# Reading a minibinder's interface with RimM

The starting design is a 72-residue helical minibinder that lays its second and fourth helices across strands and loops of the ribosome maturation factor RimM from Xanthomonas oryzae pv. oryzae. All structures and binding outcomes here come from computation; none has been measured.

Target sequence: MKQTERRILLGRVVGAFGVKGELKLESWTEPRSAIFRYQPWIVRAPSGQESVINGVRGRDQGKNLIAVFPGVADRDTVEAMHGTEIYVARSALPPPKPDEYYWVDLEELQVETVEGVKLGTVSHLFSTGSNDVVVVRGDRERMIPFVFPDFVKSVDFEANLIVVDWDPDF

Starting binder: SEEYWEALKERMMSLYGLYLAMKNIAAKEGGPLEEAFQRVKERAERGEITDEELHEELDRLFNEMLERRRAQ

Positions up to 72 below belong to the binder, and those above 120 to the target. Helix 2 rests against the target's M143, P145, W166 and F170. Helix 4 covers V147 and F151 and makes polar contacts with T128, S130, D150 and D165. Each candidate is built on the running best and compared with it.

## Candidate 1

Problem: L20 touches M143, F62 lies on N131, P145 and V147, and L66 meets V147, D150 and F151. What do L20M, F62L and L66H do to predicted affinity?

Solution: They reduce it sharply, and no reliable pose emerges. Shrinking F62 and making L66 polar may both weaken the cover over V147.

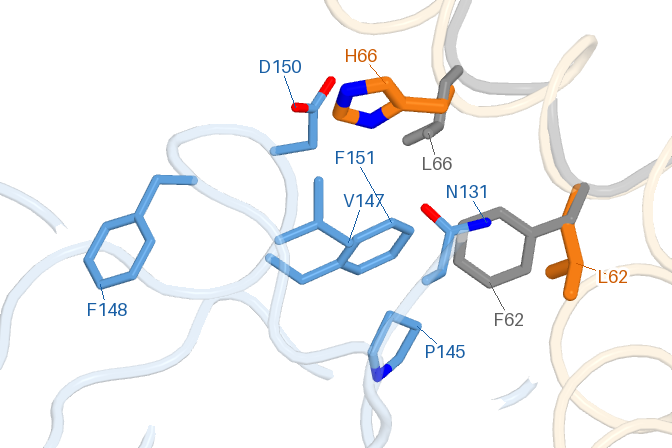
L66H and F62L, overlaid on the earlier pose near P145, V147 and F151, with old side chains gray, new ones orange and target residues blue. These views use one predicted model apiece and draw its polar contacts as dashes; the text goes by what most predictions agree on, which may be fewer bonds.

## Candidate 2

Problem: N24 sits against W166 and F170. Does the N24A variant hold the target more tightly?

Solution: Seemingly yes, with a large predicted gain, and it becomes the running best. A24 keeps both contacts, A21 reaches M143, and K28 forms a salt bridge with D167. A methyl group probably suits these aromatic rings better than an amide that must shed water.

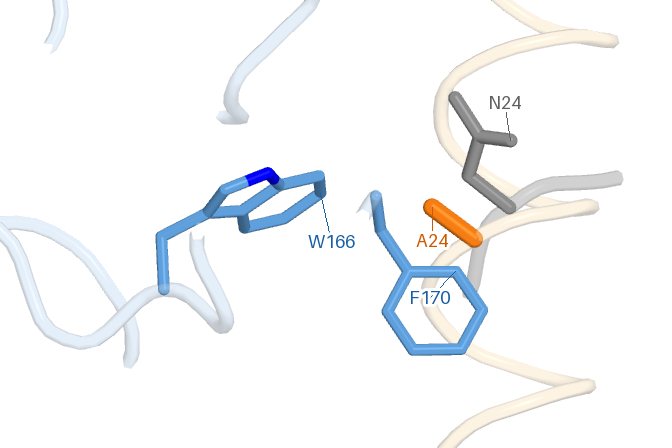
N24A beside W166 and F170.

## Candidate 3

Problem: A21 touches M143, K28 pairs with D167, and H55 hydrogen-bonds to the T128 backbone. What do A21I, K28R and H55R do to binding?

Solution: They strengthen predicted binding, and all three are kept. I21 spans V133, M143 and P145, R28 pairs with D165, and R55 preserves the backbone bond. Fuller hydrophobic packing is a plausible cause, though no mutation is tested alone.

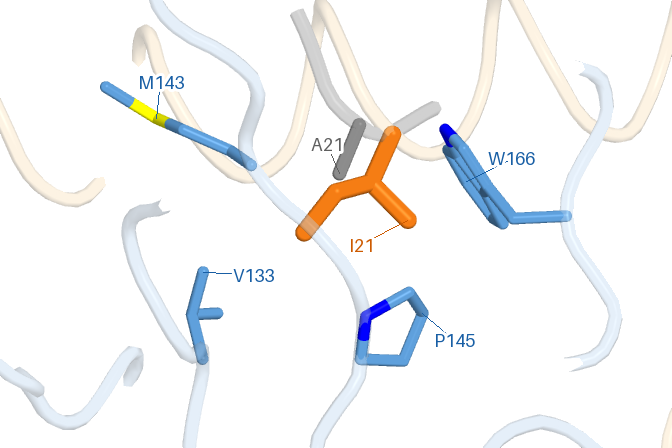
A21I among V133, M143, P145 and W166.

## Candidate 4

Problem: I21 covers V133, M143 and P145, I25 meets F151 and W166, and R69 grazes D150, F151 and D165. How do I21L, I25K and R69Y affect affinity?

Solution: Predicted affinity falls steeply. In a different pose, L21 meets F126 and M143, K25 meets M143, and Y69 lies by W166 and F170. A charge at 25 may be unwelcome among the original aromatic neighbors.

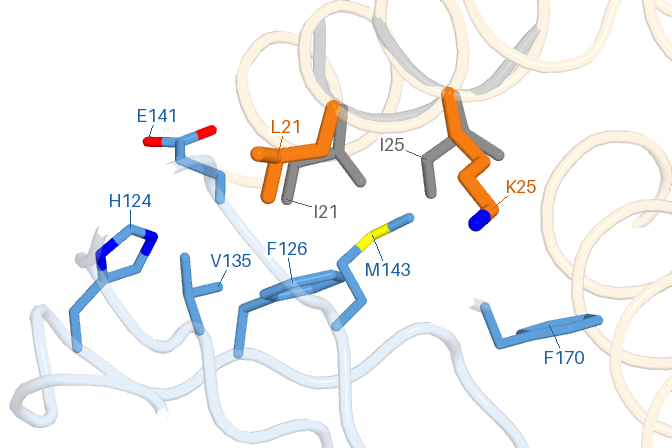
I21L and I25K near F126, M143 and F170, with the old binder overlaid on the new pose.

## Candidate 5

Problem: A24 touches W166 and F170, A27 touches F170, and L66 meets V147 and D150. Do A24I, A27G and L66Y tighten the grip?

Solution: Seemingly not; the predicted grip loosens greatly, leaving no dependable pose. Larger side chains may crowd the interface, and glycine tends to destabilize helices.

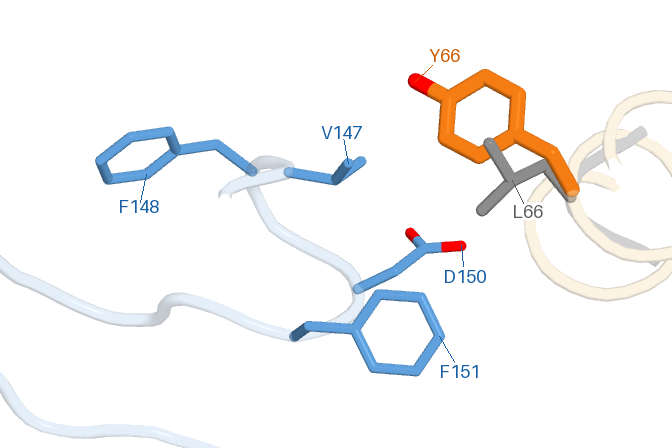
L66Y near V147, D150 and F151.

## Candidate 6

Problem: R43, on helix 3, has no lasting target contact. What does R43K do to binding?

Solution: Nothing notable; predicted binding holds steady, and R43 stays. Lysine keeps the charge and likewise makes no lasting contact.

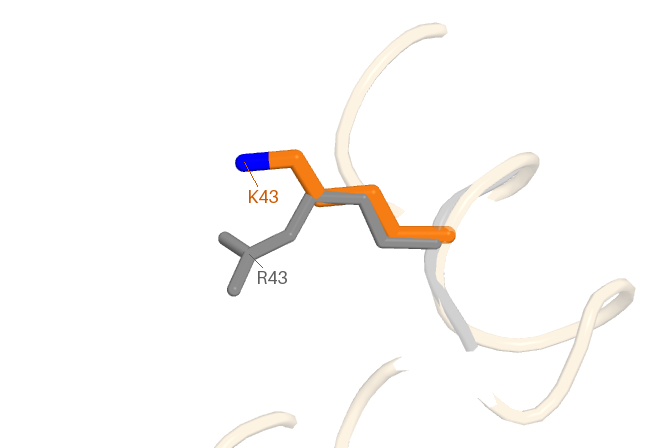
R43K, with no target residue close enough to draw.

## Candidate 7

Problem: A24 rests on W166 and F170, R28 pairs with D165, and R70 bonds to D150 and the F148 backbone. What happens to affinity with A24W, R28N and R70L?

Solution: It drops sharply in the model. W24 touches W166, D167 and F170, but I25 loses W166, and neither N28 nor L70 engages the target. Bulk at 24 and the lost salt bridges could each contribute.

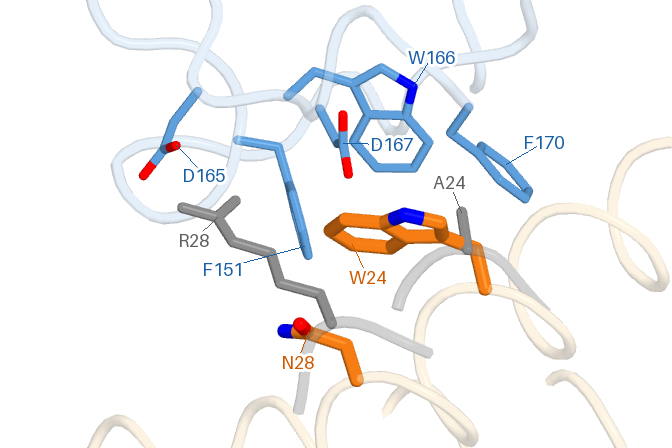
A24W and R28N near D165, W166 and F170.

## Candidate 8

Problem: I21 covers V133, M143 and P145, F62 spans N131, P145, V147 and F151, and L66 meets V147 and D150. Does a variant with I21L, F62N and L66Y hold on more tightly?

Solution: Seemingly not; its predicted hold is far weaker. The pose shifts, L21 meets N131 and P145, and N62 and Y66 only brush the loop around N131. Asparagine probably cannot replace the ring's broad nonpolar surface.

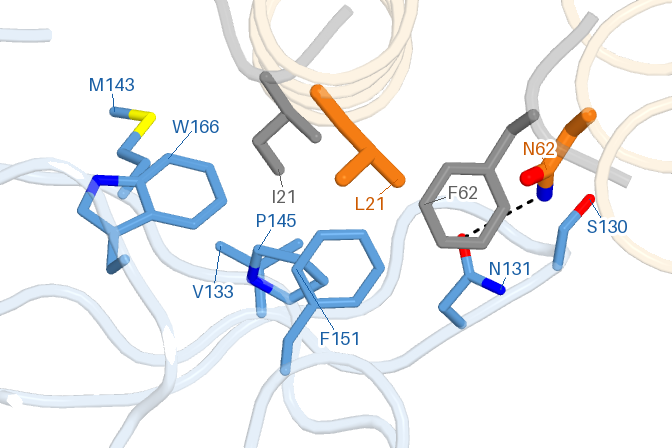
I21L and F62N near N131, M143, P145 and F151.

## Candidate 9

Problem: S14 touches F126, F62 spans N131, P145, V147 and F151, and N63 grazes N131. What do S14R, F62S and N63F do to binding?

Solution: They greatly weaken predicted binding, and the model finds no convincing pose. Every replacement of F62 has accompanied a large loss, suggesting an anchor, although other mutations always came along.

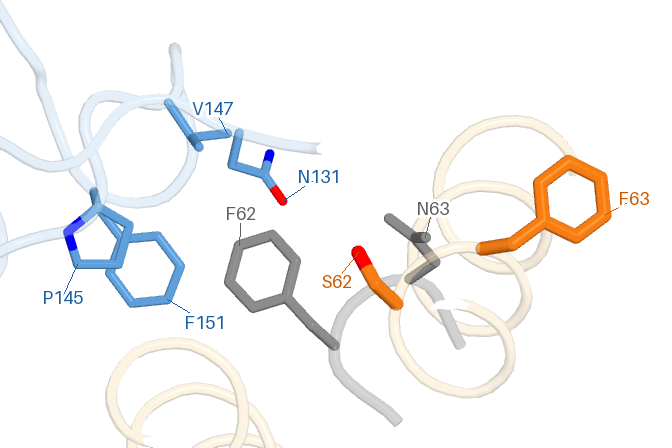
F62S and N63F near N131, P145, V147 and F151.

## Candidate 10

Problem: G17 grazes F126 and M143, R28 pairs with D165, and M65 touches F151. How does affinity respond to G17T, R28K and M65F?

Solution: The prediction is lower. K28 and F65 keep their partners and T17 contacts F126, V133 and M143, but I21 loses M143 and I25 loses W166. Branched threonine may wedge helix 2 away.

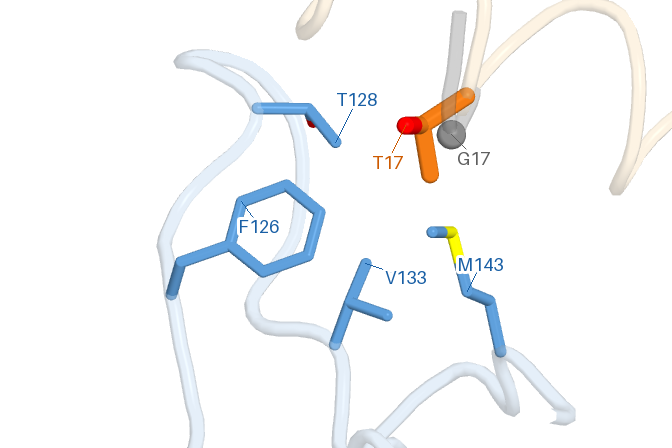
G17T beside F126, V133 and M143.

## Candidate 11

Problem: S14 touches F126, R55 bonds to the T128 backbone, and M65 touches F151. Do S14L, R55V and M65L give a firmer hold?

Solution: Seemingly not; the predicted hold stays similar, and the running best stands. V55 loses the bond and L65 only skims F151, while L14 adds T128 and R69 pairs with D150. Gains and losses may cancel.

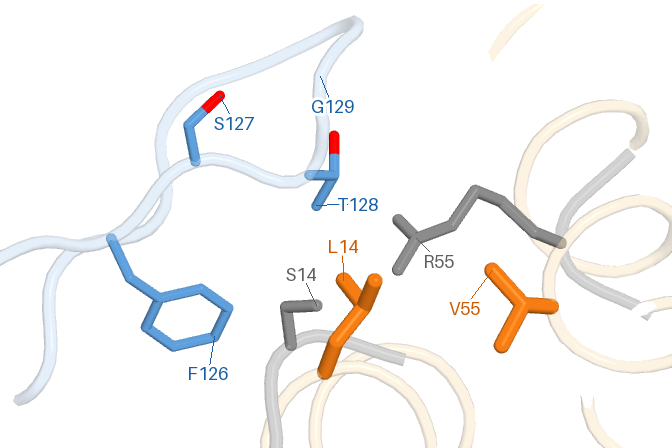
S14L and R55V near F126, S127, T128 and G129.

## Candidate 12

Problem: I21 covers V133, M143 and P145, A27 touches F170, and N63 grazes N131. What do I21A, A27R and N63T do to binding?

Solution: They weaken it greatly in the prediction. A21 reaches only P145, R27 still touches F170, and T63 makes no lasting contact. Alanine probably underfills the hydrophobic patch, though arginine beside F170 may also cost something.

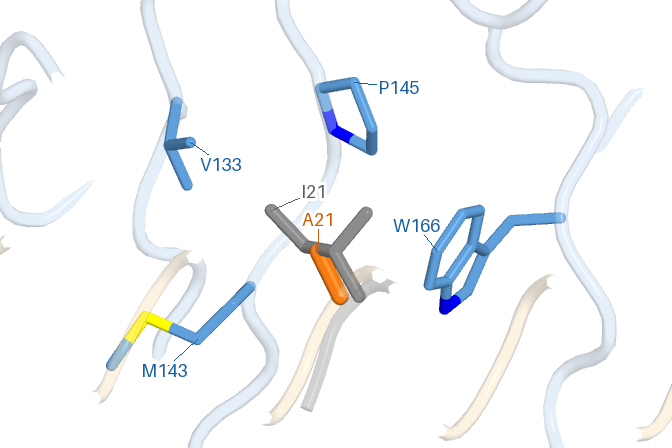
I21A among V133, M143, P145 and W166.

## Candidate 13

Problem: S14 touches F126, G17 grazes F126 and M143, and M65 touches F151. What do S14P, G17A and M65Y do to affinity?

Solution: They raise predicted affinity, making this the running best. P14 skims F126 through T128, A17 settles on F126, Y65 meets F151, and I21 trades M143 for W166. Alanine may steady the helix while adding little bulk, but the credit cannot be divided.

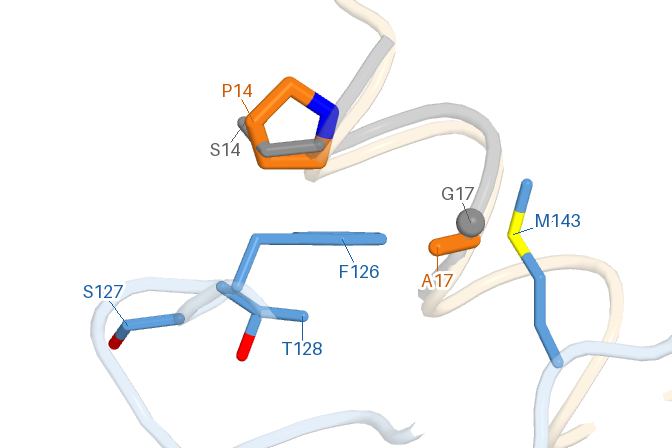
S14P and G17A near F126, T128 and M143.

## Candidate 14

Problem: R55 bonds to the T128 backbone, D59 bonds to S130, and R70 pairs with D150. Does a variant with R55H, D59T and R70L grip more tightly?

Solution: Seemingly not; its predicted grip is similar, and it is not adopted. H55 and T59 preserve both hydrogen bonds, while L70 loses the salt bridge. That bridge therefore seems dispensable here, making R70L a less likely cause of candidate 7's loss.

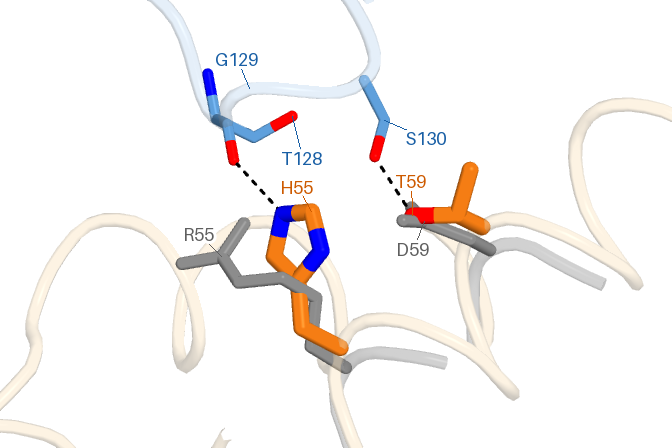
R55H and D59T beside T128, G129 and S130.

## Candidate 15

Problem: I21 meets P145 and W166, A24 meets W166 and F170, and Y65 touches F151. What do I21L, A24F and Y65K do to binding?

Solution: They weaken predicted binding severely, with no trustworthy pose. Bulk at 24 again accompanies a loss, and lysine may be a poor partner for F151.

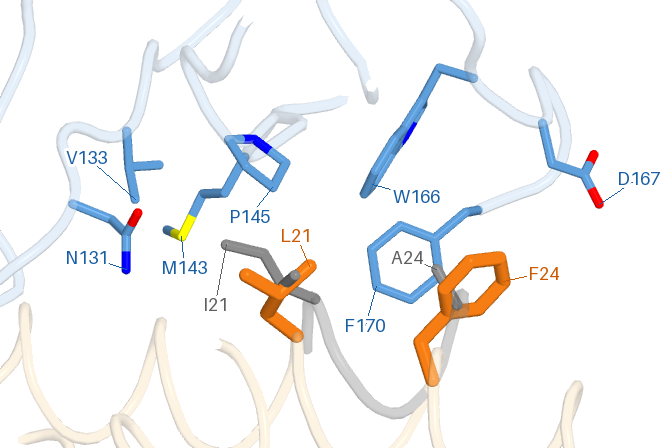
I21L and A24F near P145, W166 and F170.

## Candidate 16

Problem: A17 touches F126, L20 has no lasting contact, and I21 meets P145 and W166. Where do A17T, L20F and I21L take affinity?

Solution: Far down, the model predicts. The pose shifts, all three new side chains touch M143, and A24 loses W166. Crowding around M143 may displace helix 2.

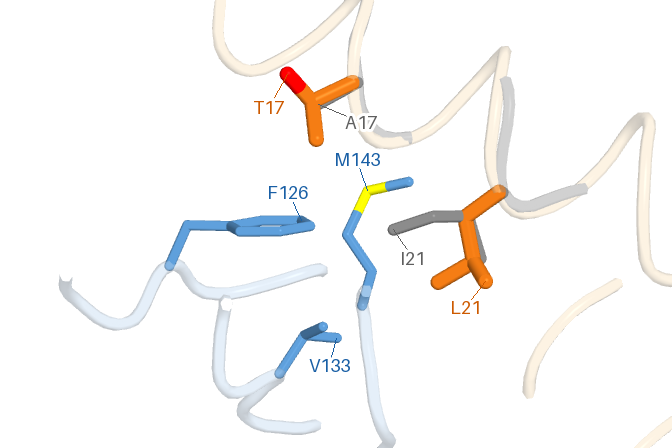
I21L and A17T near F126, V133 and M143, with the old binder overlaid on the new pose.

## Candidate 17

Problem: A17 rests on F126. Does the A17M variant hold on more tightly?

Solution: Seemingly not; this single mutation greatly loosens the predicted hold. M17 reaches F126, V135 and M143, but the pose shifts and both I21 and A24 lose W166. As with threonine, the position appears to lack room.

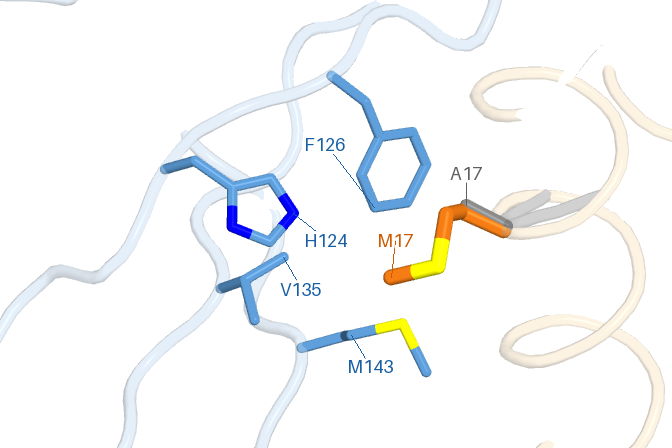
A17M near F126, V135 and M143, with the old binder overlaid on the new pose.

## What this target wants

Candidate 13 is the overall best, carrying S14P, G17A, A21I, N24A, K28R, H55R and M65Y. It is predicted to bind far better than the start, with a confidently modelled interface.

Final binder: SEEYWEALKERMMPLYALYLIMKAIAAREGGPLEEAFQRVKERAERGEITDEELREELDRLFNEYLERRRAQ

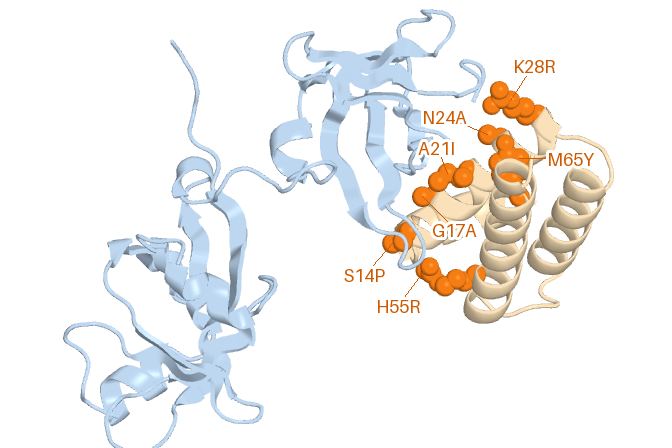
The final complex, with the target pale blue, the binder pale orange and side chains changed from the start as orange spheres.

On helix 2, the predictions favor alanine at 17 against F126 and at 24 against W166 and F170, the two positions with support from single mutations. Between them they favor isoleucine at 21, by P145 and W166; leucine appears only in much weaker combinations. A27 on F170, I25 on F151 and a positive charge at 28 near D165 complete this face, though none is tested alone.

On helix 4, they favor keeping F62 over P145 and F151, L66 beside it, and an uncharged side chain such as tyrosine at 65. R69 meets D150 and D165 in the final model, while the polar rim at 55, 59 and 70 appears more forgiving.

The predictions argue against bulk at 17 or 24, shrinking 21 or 62, and placing charges against the aromatic patch. Extra contacts seem to help only when the helices stay seated.